# Fitting a nanobody to an RNA polymerase sigma-like factor

A glutamine stands among tyrosines on a helix of the target, an RNA polymerase sigma-like factor. The binder, a nanobody, meets this helix and a nearby loop. All structures and all gains, losses or ties described here are computed estimates, not measurements.

Target sequence: MEKPKKVHYVDNKKFFEEIVAYREKLHQARADGLEDPRIPNYIGECIYKIATKLSTKPCFMNYSYREEMVSDGIENCILYFKDYDPSIGQNPFAYFTQVIYYAFLRRIGKEEKNRYAMYKHFQENIINQHDTNLLRDSDDNHLLPAQMYDNINDFMSRFEKKEEAKKLKRKQAKEGLNQFYEE

Starting binder: QVQLVESGGGPVEAGGSLRLSCAASGRTSNILNIAWFRQAPGKEREFLSVLFVLGGETSIADSVKGRFTMSRDPAKITVYLQMNGLKPEDTAVYYCAAQVVRDPDTIPFNFKFDDWGQGTQVTVSS

Modelled complex:
Amino acid sequence: MEKPKKVHYVDNKKFFEEIVAYREKLHQARADGLEDPRIPNYIGECIYKIATKLSTKPCFMNYSYREEMVSDGIENCILYFKDYDPSIGQNPFAYFTQVIYYAFLRRIGKEEKNRYAMYKHFQENIINQHDTNLLRDSDDNHLLPAQMYDNINDFMSRFEKKEEAKKLKRKQAKEGLNQFYEE
Amino acid sequence: QVQLVESGGGPVEAGGSLRLSCAASGRTSNILNIAWFRQAPGKEREFLSVLFVLGGETSIADSVKGRFTMSRDPAKITVYLQMNGLKPEDTAVYYCAAQVVRDPDTIPFNFKFDDWGQGTQVTVSS
């Protein structure tokens, strides 16, 4: 049995053919000293469909900045469009899906860093410098809920552990390379 | 950080079939793409096929389309190259290579493969 999975919302064959046709126009325009032609609507539509469909997957669907993720994905596809090599076969769907996926991960990582910086500022400048009695029980208008404070600390602790793990991996790789050169 | 081991090479008669395996180990969760290449004596290295690990899609070079098929074992990062209708011109060392995301902020969408296996010899006799 051949490959059972199909990409129903993007016609990969037509997508590839449109990319090849565009590249021919691009080569001709550059040979003639003209500006690069605009990317055809069909190619942009395929990229848009991939980005929006990927954004609805469970691992991505619940981020408040999902629209920014989709915009980043599209922007990155346009940026890396010239690096798509048709000689690596005829699967632009798979290539651009990878570009979009990692654009989503970069957006998520950026937003987590921004959230950490905001929480650290809040902790250092709102809680520590202002009366921590705002966290006290129940005089109605001034209580920061204990659950919200715990959620902030949990997020910051998880983020800090991820960053320390990245540092350790980079240090171990550097030390292994140094040992190789000294032999 | 990713080790690749090819197997399944050897002598085969023209018109025959052979299946190569590439077993990946180490930090395989960071693999972006796995590809098969070959290099015949005195020739440049030739791209044959790629697996886009995200989503499991494959792509085959036009020069071998219809004769070679790439597949994978999803339980492990093991990829296969099924080679049918072999010709003496297919004689080469066959390499498995991986393209890895080492830093999410540095994305290698340029099909540059940094981690290579040692290769397995395929010899097609007439």

Numbering is sequential along each chain, not by an antibody scheme. Residues belong to the binder unless marked as the target's, and CDR1 to CDR3 are its binding loops. Each mutant is made from and compared with the incumbent, the best design so far.

## Gly55 to Ala, Asp105 to Asn

Problem: Can these replacements be regarded as beneficial for predicted binding?

Solution: Yes, and both enter the incumbent. In CDR2, Gly55 has no steady contact, whereas alanine packs against target Ala94 and Thr97. The backbone of residues 53 to 55 now hydrogen-bonds to target Gln98, though Leu32's stops doing so. Residue 105 in CDR3 only grazes target Arg106 either way. Alanine may steady the flexible loop, but its effect is not isolated.

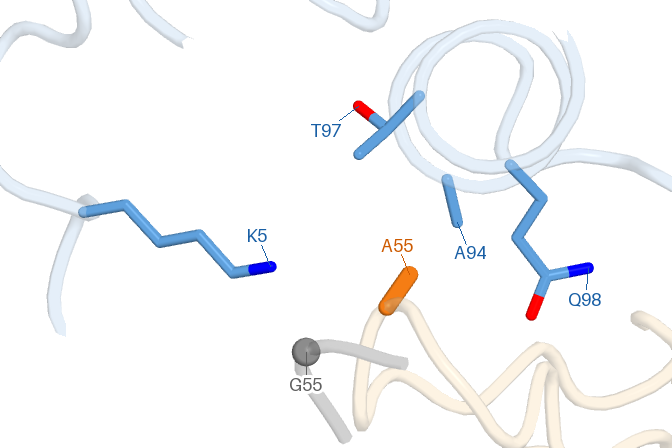
Gly55 to Ala near target Ala94, Thr97 and Gln98, with old side chains gray, new ones orange and target residues blue. Each close-up shows one of several predicted models, with close polar atoms joined by dashes; the text goes by what most predictions agree on, which may be fewer bonds.

## Asn33 to Thr, Ala55 to Ile, Asn105 to Asp

Problem: Is this mutant a predicted gain or loss for binding?

Solution: Seemingly a loss. In CDR1, threonine gives up Asn33's hydrogen bond to target Gln98. Ile55 keeps target Ala94 but loses Thr97 and the backbone bond to Gln98. Asp105 forms a salt bridge with target Lys113, apparently too little compensation.

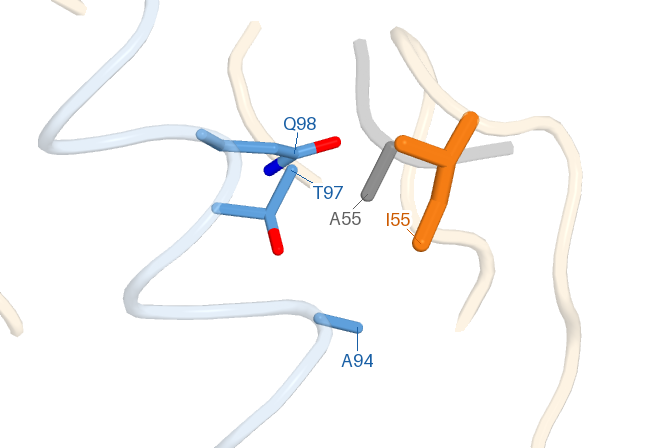
Ala55 to Ile beside target Ala94, Thr97 and Gln98.

## Phe52 to Trp

Problem: Is this mutant predicted to bind more tightly than the incumbent?

Solution: No, more weakly. Tryptophan keeps this CDR2 position's contacts with target Ala94, Tyr95 and Gln98 and adds Asn91. However, Val53 and Leu54 lose their backbone bonds to target Gln98, suggesting that the larger ring nudges the loop aside.

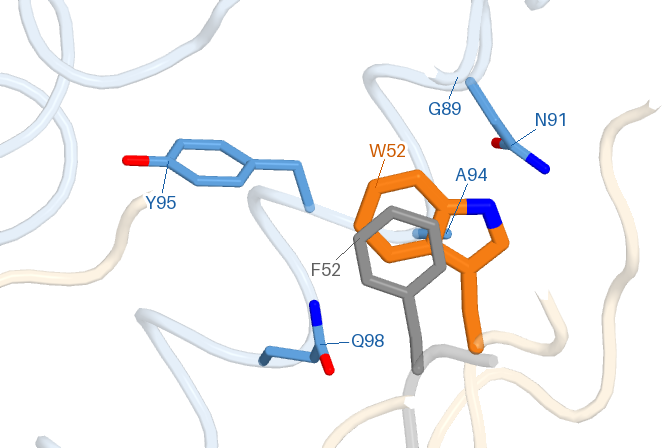
Phe52 to Trp among target Asn91, Ala94, Tyr95 and Gln98.

## Asn33 to Leu, Val50 to Ala

Problem: Categorise the pair's predicted effect: affinity-enhancing, affinity-reducing or affinity-neutral.

Solution: Strongly affinity-reducing. Leu33 packs against target Tyr95, but its hydrocarbon side chain cannot replace the hydrogen bond to target Gln98. Shortening Val50 in CDR2 removes a faint contact with target Ile88. Phe109 also loses its backbone bond to target Tyr95.

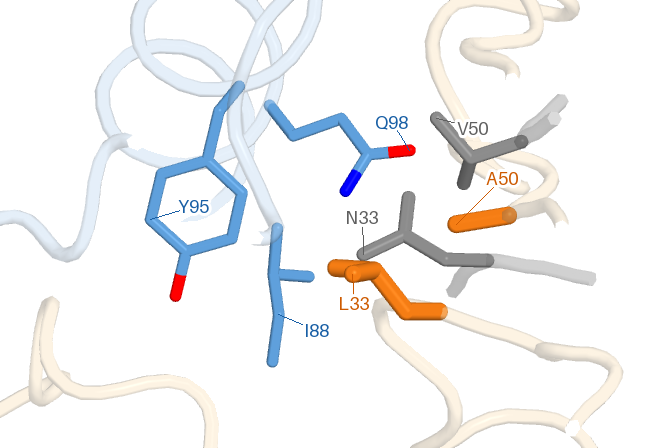
Asn33 to Leu and Val50 to Ala with target Ile88, Tyr95 and Gln98.

## Asn33 to Gln

Problem: Is this replacement expected to benefit engagement of the target?

Solution: No, it is detrimental. Glutamine retains the amide, yet only brushes target Gln98, and Leu54's backbone bond to that residue goes too. Since threonine and leucine also miss asparagine's hydrogen bond, the position probably needs both its polarity and its exact reach.

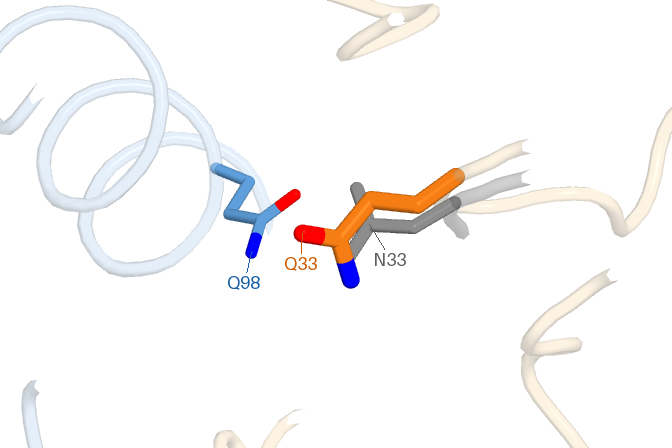
Asn33 to Gln beside target Gln98.

## Ser29 to Leu, Val53 to Leu, Phe111 to Ile

Problem: Does the prediction make this mutant a gain or a loss?

Solution: Seemingly a heavy loss. In CDR3, Phe111 spans target Tyr84, Asp85, Ile88 and Tyr95, whereas isoleucine reaches only Ile88. Leu53 and Leu54 lack the backbone bonds to target Gln98. Residue 29 in CDR1 has no steady contact either way, so the other replacements are likelier causes.

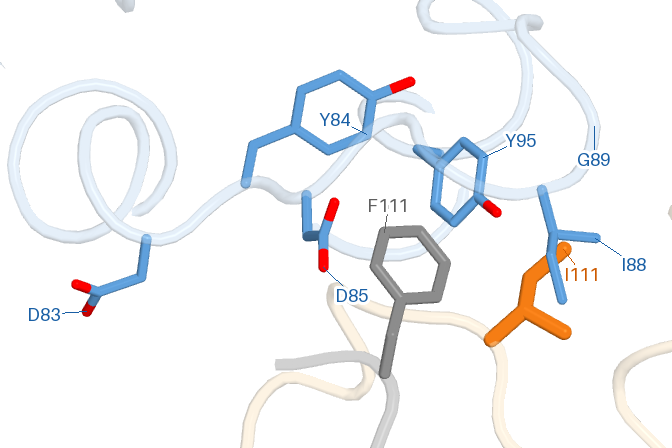
Phe111 to Ile near target Tyr84, Asp85, Ile88 and Tyr95.

## Leu32 to Asn, Ile107 to Glu, Phe111 to Tyr

Problem: Is this mutant's modelled binding tighter than the incumbent's?

Solution: No, it is much weaker. In CDR1, Asn32 exchanges leucine's packing against target Gln98 and Tyr102 for hydrogen bonding to Gln98. In CDR3, charged Glu107 gives up isoleucine's contact with target Tyr102. Tyr111 keeps phenylalanine's partners. Removing nonpolar cover from target Tyr102 may be costly, though Val53 and Leu54 also lose their backbone bonds.

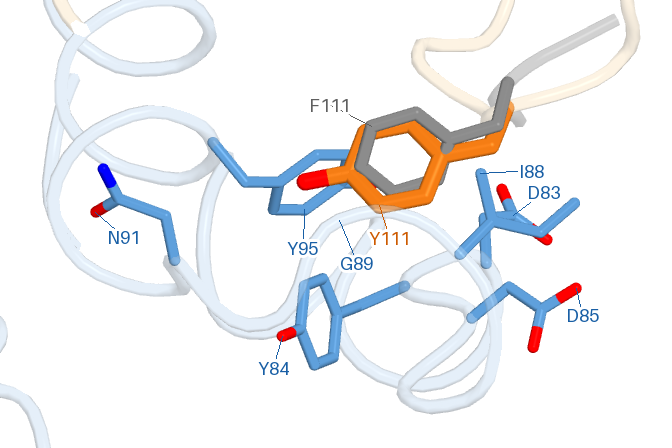
Phe111 to Tyr near target Tyr84, Asp85, Ile88 and Tyr95.

## Leu32 to Ile, Phe52 to Val

Problem: How should this pair's computed effect on affinity be categorised?

Solution: Strongly affinity-reducing. The binder shifts on the target. Val52 leaves target Tyr95 and Gln98 for Phe93 and Thr97, Ile32 trades target Tyr102 for Tyr101, and Asn33 loses its hydrogen bond. The missing ring may be what holds the original pose.

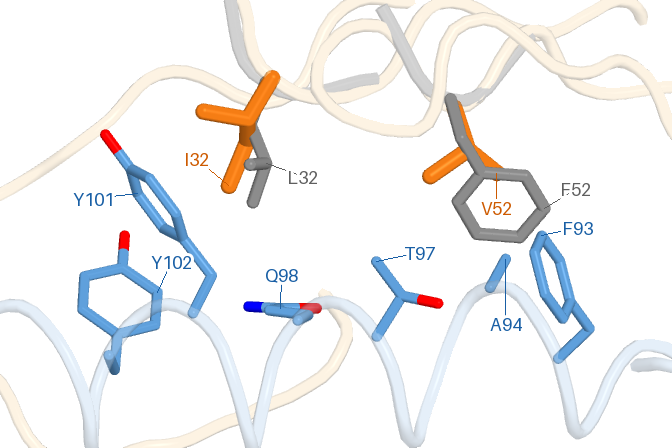
Phe52 to Val and Leu32 to Ile near target Phe93, Thr97, Gln98 and Tyr101, with the old binder laid onto the new pose.

## Leu32 to Ile, Pro104 to Met, Asn110 to Gly

Problem: Can these replacements be regarded as beneficial in the prediction?

Solution: No, they are detrimental. In CDR3, Met104 packs against target Tyr102 and Leu105 but lacks Pro104's backbone bond to target Arg106, while residue 110 remains marginal. Ile32 loses leucine's packing on target Gln98, and the Val53 and Leu54 backbone bonds vanish. The blame cannot be apportioned.

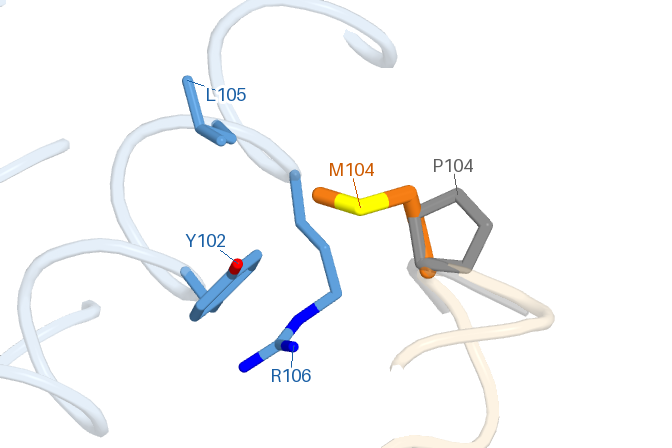
Pro104 to Met beside target Tyr102, Leu105 and Arg106.

## Pro104 to Ile

Problem: Is this mutant a computed gain or loss for binding?

Solution: Seemingly a gain, and it becomes the incumbent. Isoleucine keeps the backbone bond to target Arg106 and adds packing against that residue and target Tyr102. A compact nonpolar side chain probably suits the tyrosine ring and arginine's hydrocarbon stem.

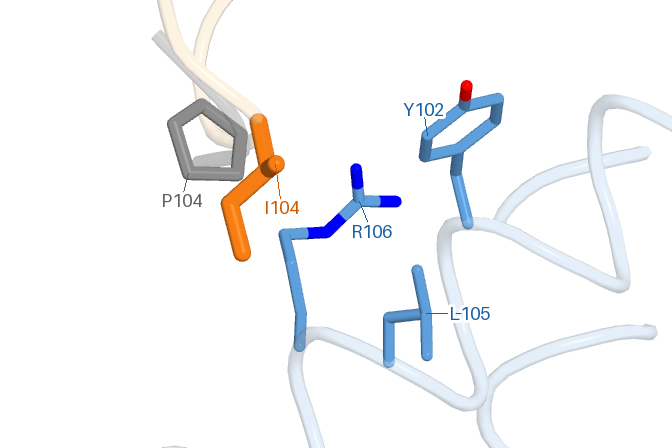
Pro104 to Ile beside target Tyr102, Leu105 and Arg106.

## Phe52 to Tyr, Phe111 to Leu

Problem: Is this mutant expected to bind more tightly than the incumbent?

Solution: No, more weakly. Tyr52, with its added hydroxyl, loses target Tyr95, and Leu111 retains only target Ile88, so both positions let go of the same tyrosine. Leu54 and Ala55 also lose their backbone bonds to target Gln98.

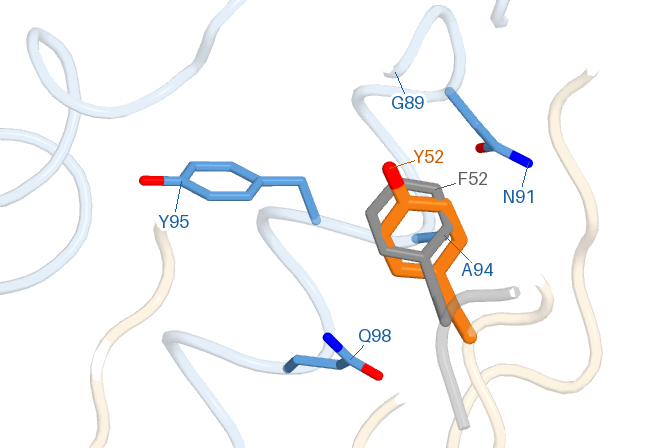
Phe52 to Tyr among target Ala94, Tyr95 and Gln98.

## Phe111 to Leu

Problem: Is this replacement alone predicted to be affinity-enhancing, affinity-reducing or affinity-neutral?

Solution: Affinity-reducing. Leucine holds target Ile88 and Tyr95 but loses Tyr84 and Asp85. Isoleucine also falls short while tyrosine does not, so spanning this patch seems to take an aromatic ring.

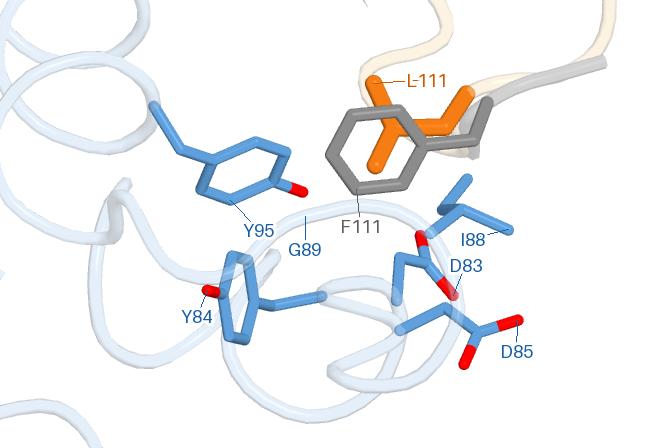
Phe111 to Leu near target Tyr84, Asp85, Ile88 and Tyr95.

## Ile104 to Trp

Problem: Is this replacement beneficial for modelled engagement of the target?

Solution: No, it is highly detrimental. Tryptophan packs against target Leu105 and Arg106 but loses Tyr102 and the backbone bond to Arg106. Farther along CDR3, Phe111 releases target Tyr84 and Asp85, suggesting that the bulk disturbs the whole loop.

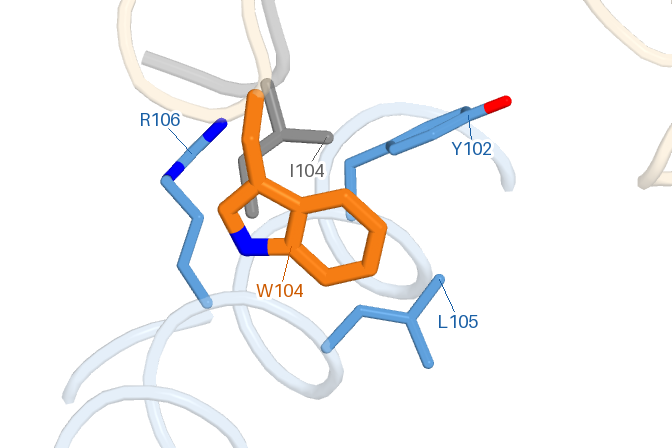
Ile104 to Trp beside target Tyr102, Leu105 and Arg106.

## Arg27 to Tyr, Asn105 to Tyr, Phe109 to Leu

Problem: Would you expect a gain or a loss for binding?

Solution: Seemingly a large loss. In CDR3, Phe109 nests among target Tyr80, Tyr95, Gln98, Val99 and Tyr102. Leucine keeps only Val99 and the backbone bond to Tyr95, and residues 53 to 55 lose their bonds to target Gln98. Tyr105 gains packing against target Arg106, while residue 27 in CDR1 stays peripheral. The underfilled aromatic pocket is the likeliest cause.

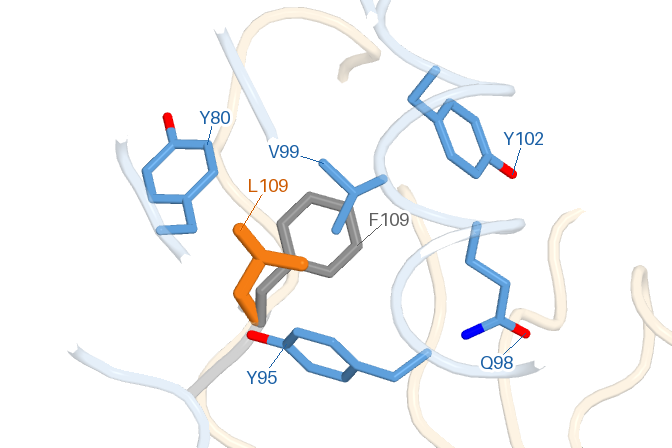
Phe109 to Leu among target Tyr80, Tyr95, Gln98, Val99 and Tyr102.

## Phe52 to Val, Ser59 to Ala

Problem: Is this mutant predicted to hold the target more tightly than the incumbent?

Solution: No, far more weakly. The pose shifts, with Val52 again against target Phe93, Ala94 and Thr97. In CDR2, Ala59 lacks the hydroxyl that bonds to the backbone of target Gln90 and rests on target Asn91 instead. Both shifted mutants carry Val52, which strengthens the case for phenylalanine as an anchor.

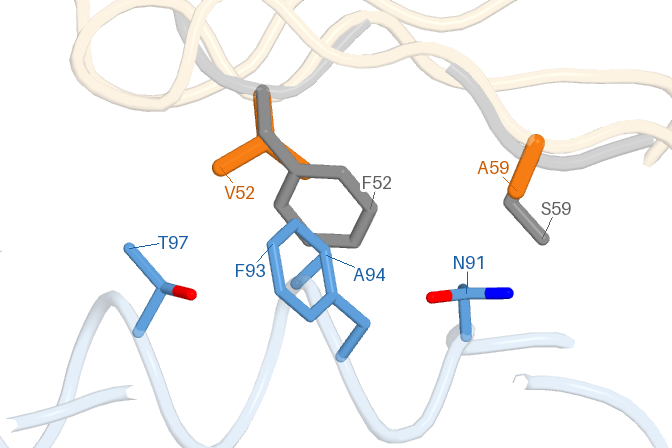
Phe52 to Val and Ser59 to Ala near target Asn91, Phe93, Ala94 and Thr97, with the old binder laid onto the new pose.

## Gly26 to Asp, Phe52 to Leu, Ile104 to Arg

Problem: Categorise this mutant's predicted effect on affinity.

Solution: Strongly affinity-reducing. The mutant cannot be placed reliably, so no new contacts explain the result. Gly26 in CDR1 has no steady contact to lose. Removing the ring at 52, or putting a positive charge near target Arg106, could plausibly contribute.

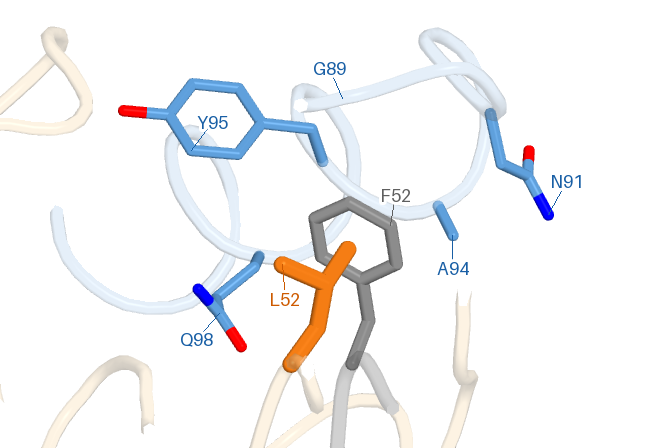
Phe52 to Leu with target Ala94, Tyr95 and Gln98.

## Arg27 to Gln, Leu54 to Ile, Gly56 to Asn

Problem: Are these replacements predicted to benefit binding?

Solution: Yes, and all three enter the incumbent. In CDR2, Ile54 keeps leucine's backbone bond to target Gln98 and its packing on Gln98 and Tyr101, and also lies against target Tyr102. Gln27 drops a faint contact with target Ala173, and residue 56 has no steady contact either way. Isoleucine's branching may fit better, but these small changes leave the gain only partly explained.

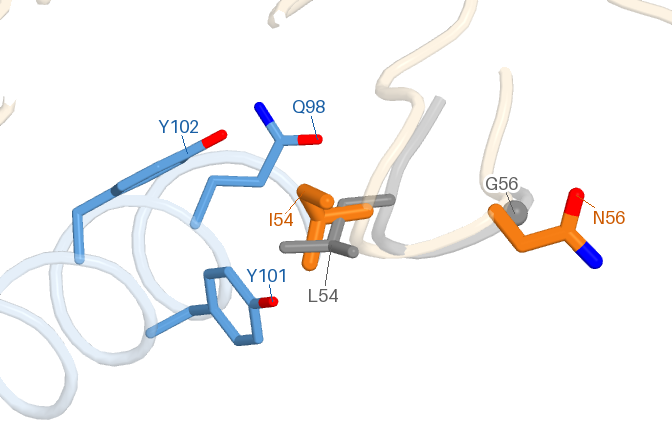
Leu54 to Ile and Gly56 to Asn near target Gln98, Tyr101 and Tyr102.

## Ala55 to Met

Problem: Is this mutant a modelled gain or loss for binding?

Solution: Seemingly a loss. Methionine adds target Phe93 to alanine's partners, Ala94 and Thr97, but residues 53 to 55 lose their backbone bonds to target Gln98. As with isoleucine here, a larger side chain probably keeps the backbone from seating closely.

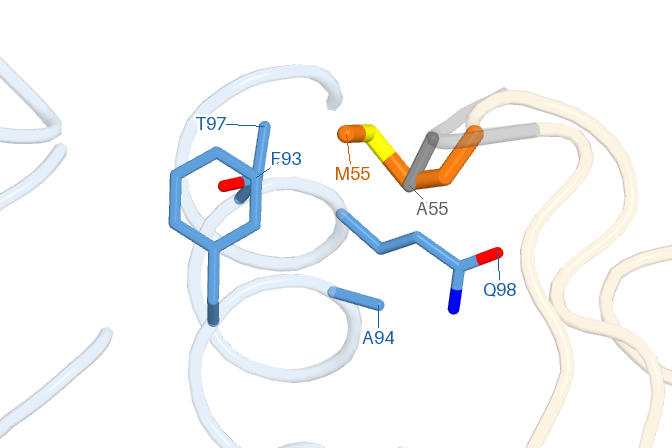
Ala55 to Met beside target Phe93, Ala94, Thr97 and Gln98.

## What this target wants from a binder

The best design carries Arg27 to Gln, Leu54 to Ile, Gly55 to Ala, Gly56 to Asn, Pro104 to Ile and Asp105 to Asn. It is predicted to bind far better than the starting design, with a confidently modelled interface.

Best binder: QVQLVESGGGPVEAGGSLRLSCAASGQTSNILNIAWFRQAPGKEREFLSVLFVIANETSIADSVKGRFTMSRDPAKITVYLQMNGLKPEDTAVYYCAAQVVRDINTIPFNFKFDDWGQGTQVTVSS

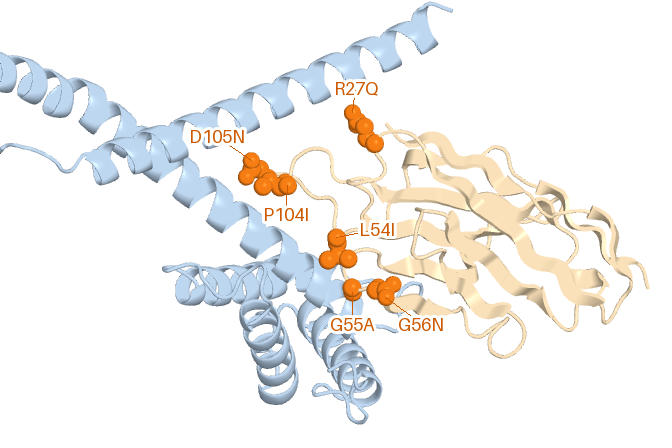
The whole final complex, with the target pale blue, the binder pale orange and side chains that differ from the start as orange spheres.

The predictions favor surrounding target Gln98 with hydrogen bonds from Asn33 and the backbone of residues 53 to 55, with a small alanine at 55. They favor phenylalanine at 52, 109 and 111 around target Tyr95, and medium-sized nonpolar side chains against target Tyr102: Leu32, Val101 and isoleucine at 54, 104 and 107. Glu57, Thr58, Ser59 and Asp62 supply hydrogen bonds to the target loop at Gln90 and Asn91, though their individual worth is untested.

The predictions disfavor replacing Asn33, shrinking the aromatic rings, and adding bulk such as tryptophan at 52 or 104 or methionine at 55. Extra contacts generally fail to pay when they cost the hydrogen bonds to target Gln98.